Designing a minibinder against a halobacterial output domain protein

The target is a halobacterial output domain-containing protein from Actinosynnema. The binder is a 94-residue helical minibinder. Every structure and every outcome below is computed: changes in binding are predictions, not measurements.

Target sequence: MPVLEGFTRTEDTPDWIRCWEREISGVPVYVVFTDDESESDVDEEFLTAILSDVDGVVAAARSAAEEHLGSDAFSEPSITLNPPDSMVVRFGECEVEGWGELGVGVDFTGFVVTGVTDFADAEDAEDAEAEHEGH

Starting design: MTIKEELRIKVNLVIVLLKKLKKKLLKEAESPKVKATGVTKEDIRKVFKSAKKAMKILLKEISSTSDEEIKAKVSFTLANQGVQIDELISKMRQ

In silico complex, binder last:
């Protein structure tokens, strides 16, 4: 039952935004569900590991972003768990020219970094989407 | 925390949610069932492009708009995008 103990439903959102949140050490932690997901899809051990070391998760994400972009000028971190075992660490502020208008995300599967993305990458959608789809 | 800080956090969260949902729906669009509905990947991309653009506009306006006005605009924009996304999903899964 209390997989999301200490989390609260994100307020003042339409019903299609199914998200729960908690703050640890000044870092918002979110769990986000699509329409076919529920609390039973959450890997409880993974979530517990994130919550026990939020600062370590943020530090790992910052290192990955720095390695990718050559800067450590990232702030306003948040963690979003995508059940069962994926997460994104997002930095809402970034001082890297040409990046970060909507923030920079560091994607994880488990605790392994799988990518660093500019959240504004779909702003000129046709070219950006073609690149994403083509791999 | 100020109202503007709260709204900025909410809009940023929606941007993350939109990315997750778009990826899921694009994958569903590969199935024969969705193809039979007539909804294409391009239809999906257009809906999500519009939603993401709306979030960018909100982020740019938060600092320069009164608390009362921006709170109302965020609420209205999220509701509108919610309707668009719900209609898209309903068509894909009819």
């Amino acid at each position: 039952m209390p997989v999301l103990e200490g989390f609260t439903r994100t307020e003042d959102t339409p019903d299609w935004i199914r998200c729960w949140e908690r703050e640890i050490s000044g870092v918002p932690v979110y769990v986000v569900f699509t329409d076919d997901e529920s609390e039973s899809d959450v890997d409880e051990e993974f979530l517990t590991a994130i919550l026990s070391d939020v600062d370590g998760v943020v530090a790992a994400a910052r290192s990955a972003a720095e390695e990718h972009l050559g800067s450590d000028a990232f702030s306003e971190p948040s963690i979003t768990l995508n059940p069962p075992d994926s997460m994104v660490v997002r930095f809402g502020e970034c001082e890297v020219e040409g990046w970060g208008e909507l923030g920079v995300g560091v994607d994880f599967t488990g605790f392994v970094v799988t990518g660093v993305t500019d959240f504004a990458d779909a702003e000129d959608a046709e070219d950006a989407e073609a690149e994403h789809e083509g791999h | 925390m100020t109202i503007k800080e709260e709204l900025r956090i909410k809009v940023n969260l929606v941007i993350v949610l939109l990315k997750k949902l778009k990826k899921k729906l694009l994958k569903e669009a590969e199935s024969p069932k969705v193809k039979a509905t007539g909804v294409t990947k391009e239809d999906i991309r257009k809906v999500f492009k519009s939603a993401k653009k709306a979030m960018k506009i909100l982020l740019k306006e938060i600092s320069s708009t009164s608390d009362e006005e921006i709170k109302a605009k965020v609420s209205f924009t999220l509701a509108n995008q919610g309707v668009q996304i719900d209609e898209l999903i309903s068509k894909m899964r009819q």

The starting design lays helix 1 across the target's strands, with helices 3 and 4 touching the surrounding loops. On helix 1, binder Leu13 packs on target Cys19 and Tyr30, Leu17 on Trp16, Ile17 and Val32, and Val16 on Thr80 and Phe119. Lysines and arginines ring this greasy center and face a strongly acidic target: binder Lys24, for example, pairs with Asp35 and Asp36, and Lys60 with Glu101. Each candidate below is compared with the baseline, the best design so far.

1. The first candidate carries L17E + L21M, both on helix 1. In the baseline, Leu17 packs on target Trp16, Ile17 and Val32, while Leu21 only grazes Thr34. The candidate is superior by the score and becomes the baseline. Glu17 keeps its predecessor's packing and adds hydrogen bonds to Thr34 and Asn82; Met21 now packs on Trp16, Thr34 and Asp35. The extra contacts may explain the gain, but the two mutations cannot be separated, and the binder also shifts.

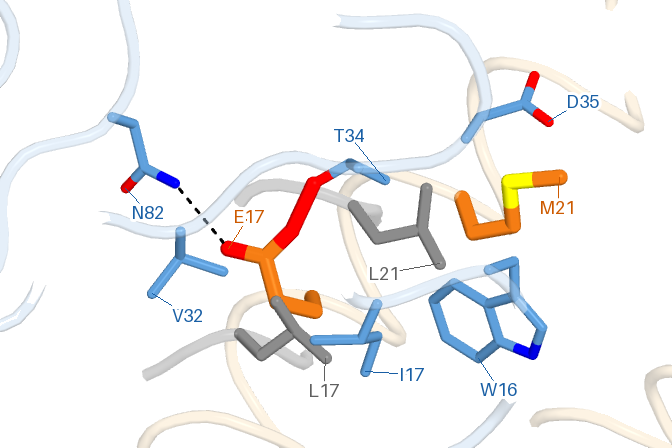
L17E + L21M, with the old side chains in gray, the new ones in orange and target residues including Trp16, Val32, Thr34 and Asn82 in blue. In every panel, a dashed line is a polar contact in that particular model; the text goes by what most predictions agree on, which may be fewer bonds.

2. The next candidate combines L13K on helix 1 with K52I on helix 3. Leu13 packs on target Tyr30 and Val32, and Lys52 lies against Glu123. The pair is predicted to destabilize the complex by a large margin, so the baseline stands. The model places neither new side chain reliably, so no new contacts can be read. A charge at 13 would sit poorly among hydrophobic neighbors, and Ile52 gives up a positive charge near an acid; either could contribute.

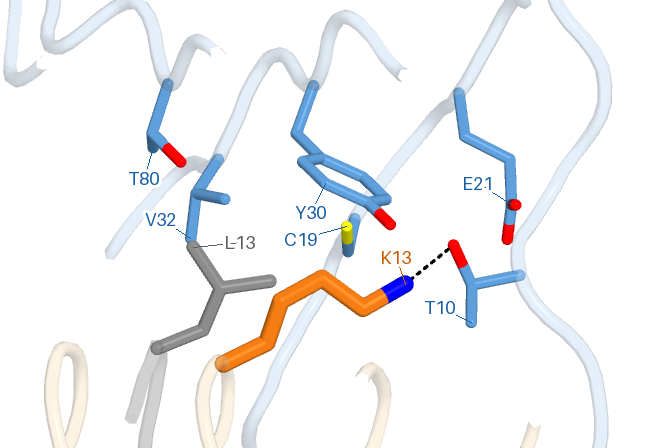
L13K, drawn with target Cys19, Glu21, Tyr30, Val32 and Thr80.

3. G82S alters helix 4, where Gly82 makes only slight contact with target Pro14. By the score the candidate is level with the baseline, which is kept. Ser82 hydrogen-bonds to the backbone of Asp15, but binder Ile9 and Asn12 lose packing on Ser78 and Phe119. Gains and losses may roughly cancel.

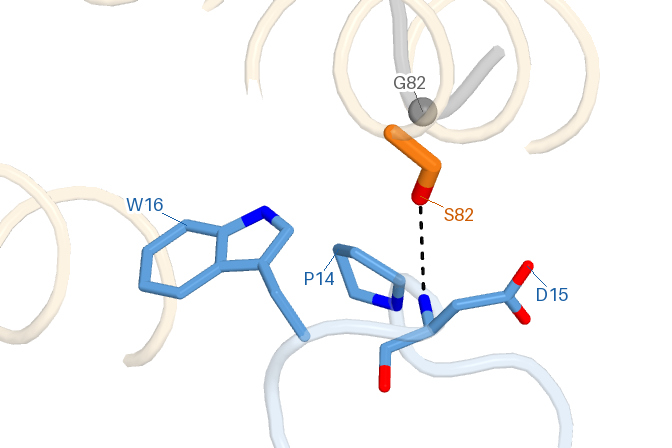
G82S, drawn with target Pro14, Asp15 and Trp16.

4. I9Y changes a helix 1 residue that packs on target Tyr30 and Ser78. This candidate is far superior by the score and becomes the baseline. Tyr9 packs on Pro28, Glu76 and Ser78, and as the binder shifts, Leu13 gains packing on Cys19 and Val16 on Val88. A larger aromatic side chain probably suits this mixed surface better than isoleucine does.

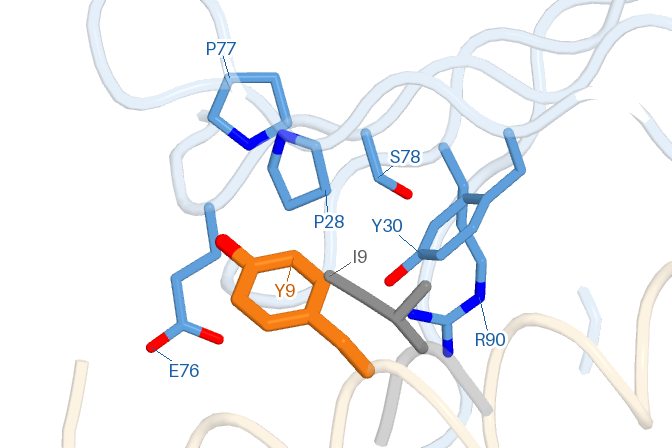
I9Y, drawn with target Pro28, Tyr30, Glu76, Ser78 and Arg90.

5. K52E reverses a charge on helix 3. Lys52 packs on target Leu102 and Glu123. The mutation is predicted to destabilize the complex severely, and the baseline is unchanged. Glu52 now sits close to Glu123, acid beside acid, and repulsion is the likely reason.

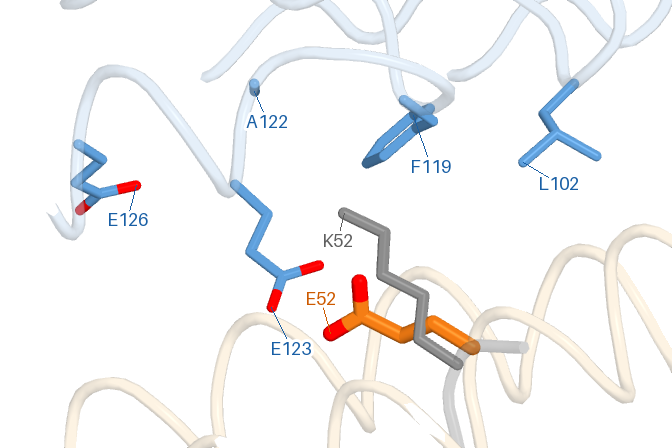
K52E, drawn with target Leu102, Phe119, Glu123 and Glu126.

6. V16N + E17L changes two neighbors on helix 1. Val16 packs on target Val88, Arg90 and Phe119; Glu17 packs on Trp16, Ile17 and Val32 and hydrogen-bonds to Asn82. The candidate is predicted to stabilize the complex and becomes the baseline, returning position 17 to its original leucine. Asn16 hydrogen-bonds to Ser78 and Arg90, while Leu17 packs on Cys19 and Val32. The binder shifts, and Tyr9 gains hydrogen bonds to Glu21 and Tyr30. Asparagine's polarity plausibly suits Ser78 and Arg90, though the share owed to each mutation is unknown.

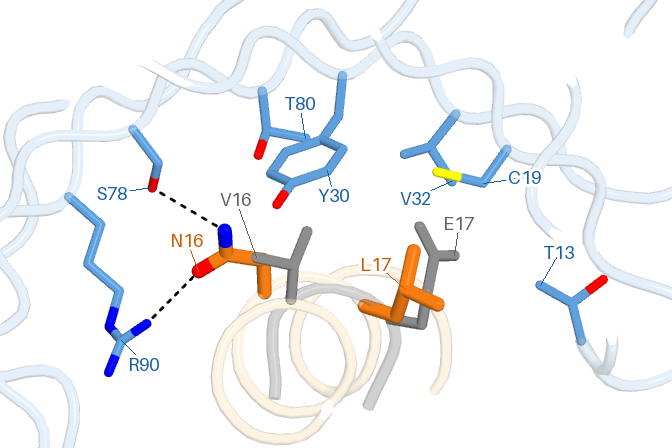
V16N + E17L, with the old binder laid onto the new pose and target Cys19, Val32, Ser78 and Arg90 among the residues drawn.

7. Y9I + N16P alters two helix 1 positions. Tyr9 hydrogen-bonds to target Glu21 and Tyr30 and packs on both and on Pro28; Asn16 hydrogen-bonds to Ser78 and Arg90. The candidate is far inferior by the score, leaving the baseline in place. Ile9 scarcely reaches Glu21 and Tyr30, and Pro16 packs only on Thr80. Neither new side chain can replace the lost side-chain hydrogen bonds, a likely part of the cost, but the mutations' effects are not separated.

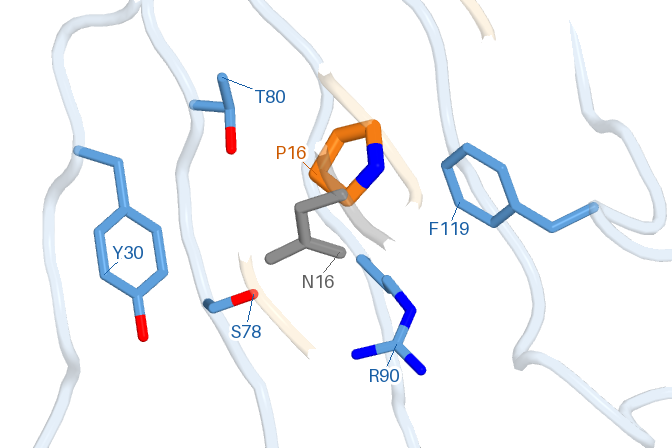
N16P, drawn with target Tyr30, Ser78, Thr80, Arg90 and Phe119.

8. K52E + D86S pairs helix 3 with helix 4. Lys52 packs on target Leu102 and Ala120 and hydrogen-bonds to the backbone of Phe119 and Ala120; Asp86 has no steady contact. The pair is predicted to destabilize the complex strongly, and the baseline remains. Glu52 loses every steady contact, Ser86 gains none, and Asn16 loses its bond to Arg90 as the binder shifts. Loss of the lysine's contacts is a likely factor, though D86S is not tested alone.

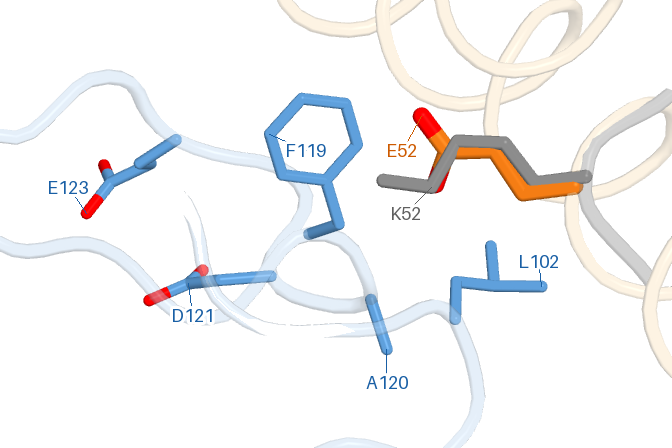
K52E, drawn with target Leu102, Phe119, Ala120, Asp121 and Glu123.

9. K19Y replaces a helix 1 lysine that packs on target Val88 and Phe119. The candidate is inferior by the score, and the baseline holds. Yet Tyr19 keeps that packing, adds Thr117, and hydrogen-bonds to Asp107 and Thr117. Elsewhere, Lys24 and Leu25 lose packing on Trp16. The local contacts do not account for the result.

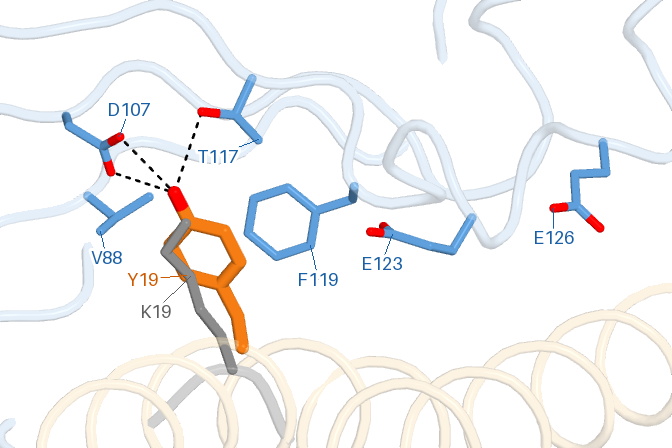
K19Y, drawn with target Val88, Asp107, Thr117 and Phe119.

10. I15V + K19Y joins the same tyrosine to a trimmed neighbor. Ile15 packs on target Arg90, Leu102 and Phe119, and Lys19 on Val88 and Phe119. Together they are predicted to destabilize the complex by a wide margin; the baseline stays. Val15 touches the same three residues, and Tyr19 again hydrogen-bonds to Asp107 and Thr117. Because the loss exceeds that of K19Y alone, the smaller valine may fill this site less well.

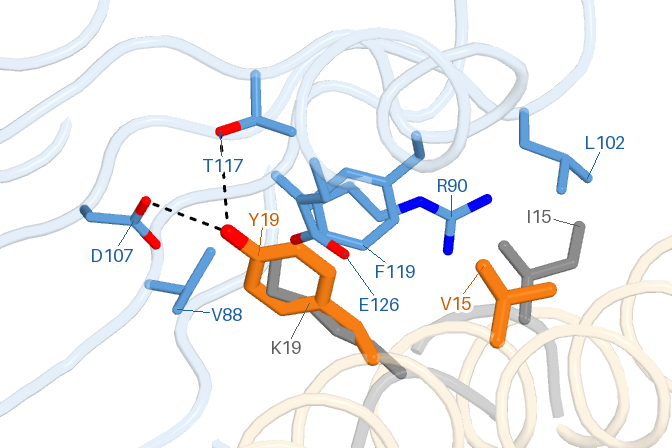
I15V + K19Y, drawn with target Val88, Arg90, Leu102, Asp107, Thr117 and Phe119.

11. K56R swaps one positive side chain for another on helix 3. Lys56 packs on target Glu101 and Leu102 and forms a salt bridge with Glu101. The candidate scores about the same as the baseline, which is retained. Arg56 reproduces all of those contacts, so the like-for-like charge probably explains the even result.

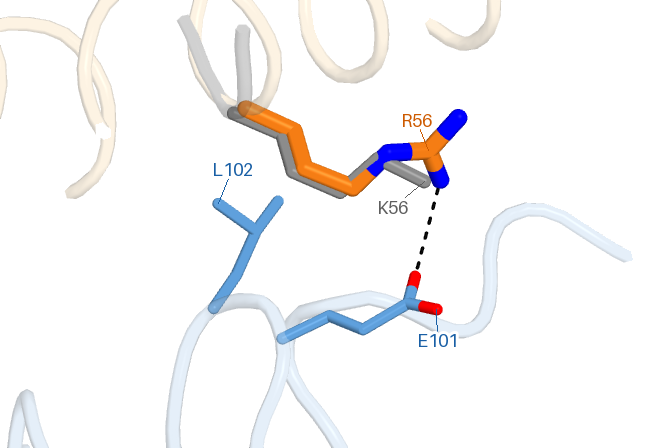
K56R, drawn with target Glu101 and Leu102.

12. L13Y enlarges a helix 1 residue that packs on target Tyr30. The candidate is inferior by the score, and the baseline is unchanged. Tyr13 packs more widely, on Thr10, Ile17, Cys19 and Tyr30, but the binder shifts and Tyr9 loses its hydrogen bonds to Glu21 and Tyr30. The bulkier ring may gain its own contacts at its neighbor's expense.

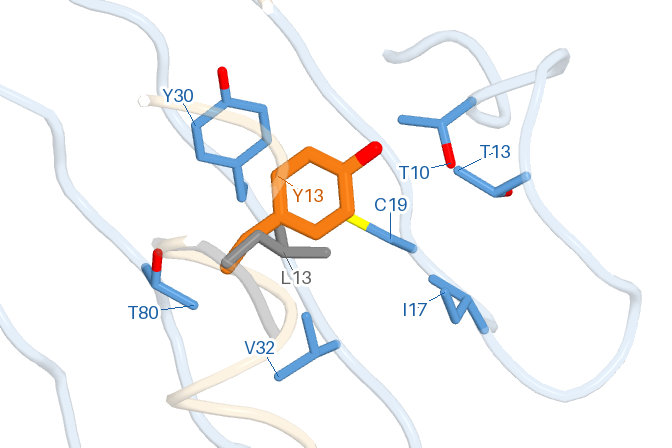
L13Y, with the old binder laid onto the new pose and target Thr10, Ile17, Cys19 and Tyr30 among the residues drawn.

13. L18A + L59S shortens side chains on helices 1 and 3. Leu18 lightly touches target Glu123, and Leu59 lightly touches Leu102. The candidate is predicted to destabilize the complex greatly, so the baseline remains. Ala18 has no steady contact, Ser59 hydrogen-bonds to the backbone of Glu101, and Asn16 loses its bonds to Ser78 and Arg90. Such slight original contacts do not explain so large a loss, nor can it be assigned to either mutation.

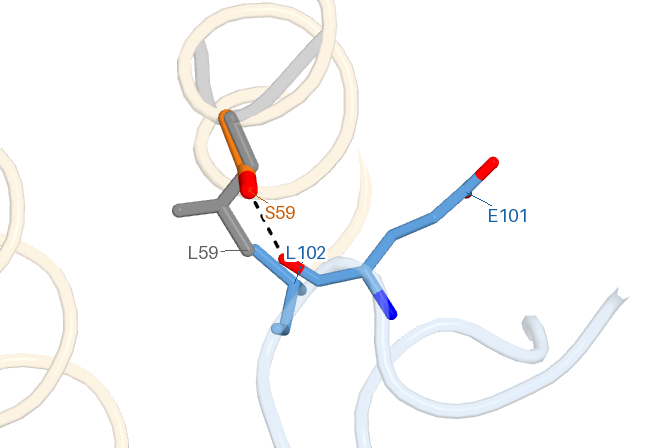
L59S, with the old binder laid onto the new pose and target Glu101 and Leu102 drawn.

14. L13V + K52E combines helices 1 and 3. Leu13 packs on target Tyr30; Lys52 packs on Leu102 and Ala120 and hydrogen-bonds to the backbone of Phe119 and Ala120. The candidate is far inferior by the score, and the baseline stands. Val13 packs on Cys19 and Tyr30, whereas Glu52 merely brushes Ala122, and Tyr9 loses its hydrogen bonds as the binder shifts. The charge reversal at 52 is a likely contributor, since K52E alone is also costly; the effect of L13V stays unresolved.

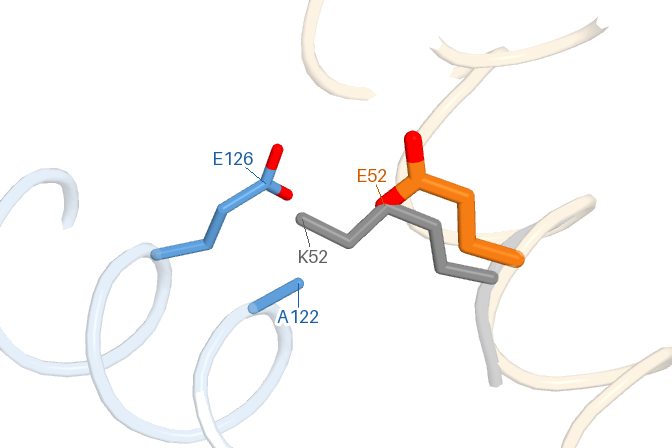
K52E, with the old binder laid onto the new pose and target Ala122 and Glu126 drawn.

15. V14M + K19Y brings Tyr19 together with a longer helix 1 side chain. Val14 has no steady target contact, and Lys19 packs on target Val88 and Phe119. The candidate is predicted to stabilize the complex and becomes the baseline. Met14 packs on Pro14 and Trp16; Tyr19 packs on Val88, Thr117 and Phe119 and hydrogen-bonds to Asp107 and Thr117. As K19Y alone is inferior, Met14's added hydrophobic contact probably matters, at least alongside Tyr19.

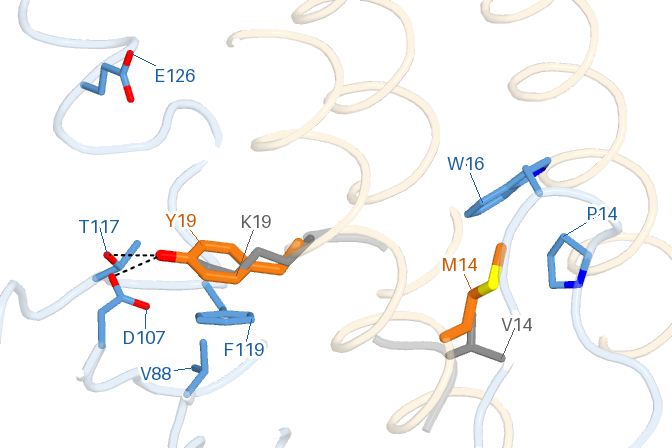
V14M + K19Y, drawn with target Pro14, Trp16, Val88, Asp107, Thr117 and Phe119.

16. K49R changes a helix 3 lysine with no steady target contact. The candidate is neutral by the score, and the baseline is kept. Arg49 forms a salt bridge with target Glu123, and Lys60 gains one with Glu101. These added charge pairs bring no predicted benefit, and the contacts do not show why.

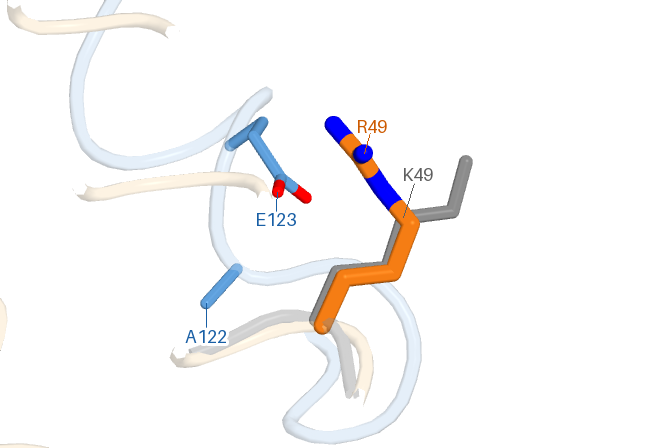
K49R, drawn with target Ala122 and Glu123.

17. K49L makes the same position hydrophobic, again starting from a lysine without steady contact. It too is predicted to leave binding about unchanged, so the baseline stays. Leu49 packs on target Asp124, an acidic partner that offers a hydrophobic side chain little, which may be why nothing is gained.

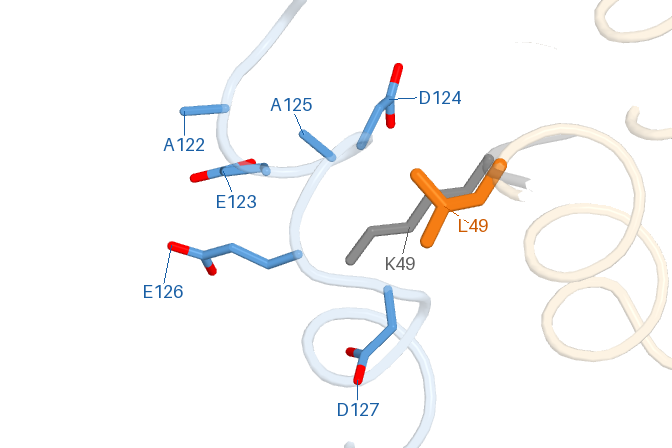
K49L, drawn with target Glu123, Asp124, Glu126 and Asp127.

The overall best is the V14M + K19Y candidate. It differs from the start by I9Y, V14M, V16N, K19Y and L21M, and is far superior to it by the score.

Final design: MTIKEELRYKVNLMINLLYKMKKKLLKEAESPKVKATGVTKEDIRKVFKSAKKAMKILLKEISSTSDEEIKAKVSFTLANQGVQIDELISKMRQ

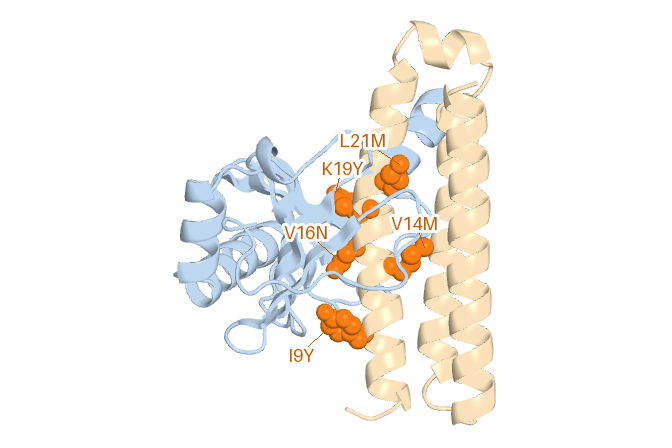
The whole final complex, with the target in pale blue, the binder in pale orange and the side chains that differ from the start as orange spheres.

What this target wants from a binder

The predictions favor a helix 1 that is hydrophobic along its center with polar groups at chosen points. Position 9 wants tyrosine, which packs on Pro28 and Tyr30 and hydrogen-bonds to Glu21 and Tyr30. Position 13 is best left as leucine: tyrosine is worse, and lysine and valine appear only in losing pairs. Isoleucine seems preferable to valine at 15. Asparagine at 16 reaches Ser78 and Arg90, although its benefit is never isolated. Position 17 accepts either leucine or glutamate in winning pairs. Methionines at 14 and 21 offer hydrophobic cover for Trp16, and Tyr19 is favored only together with Met14.

Around this center, the acidic rim calls for positive charge. Lysine at 52 is the clearest case, since every candidate with glutamate there loses badly. At 56, lysine and arginine serve equally well, both pairing with Glu101. Positions 49 and 82 tolerate the changes tried and offer little leverage. The things to avoid are negative charge at 52 and the loss of Tyr9; proline at 16 and the L18A + L59S pair are also poor bets, though their individual effects remain unknown.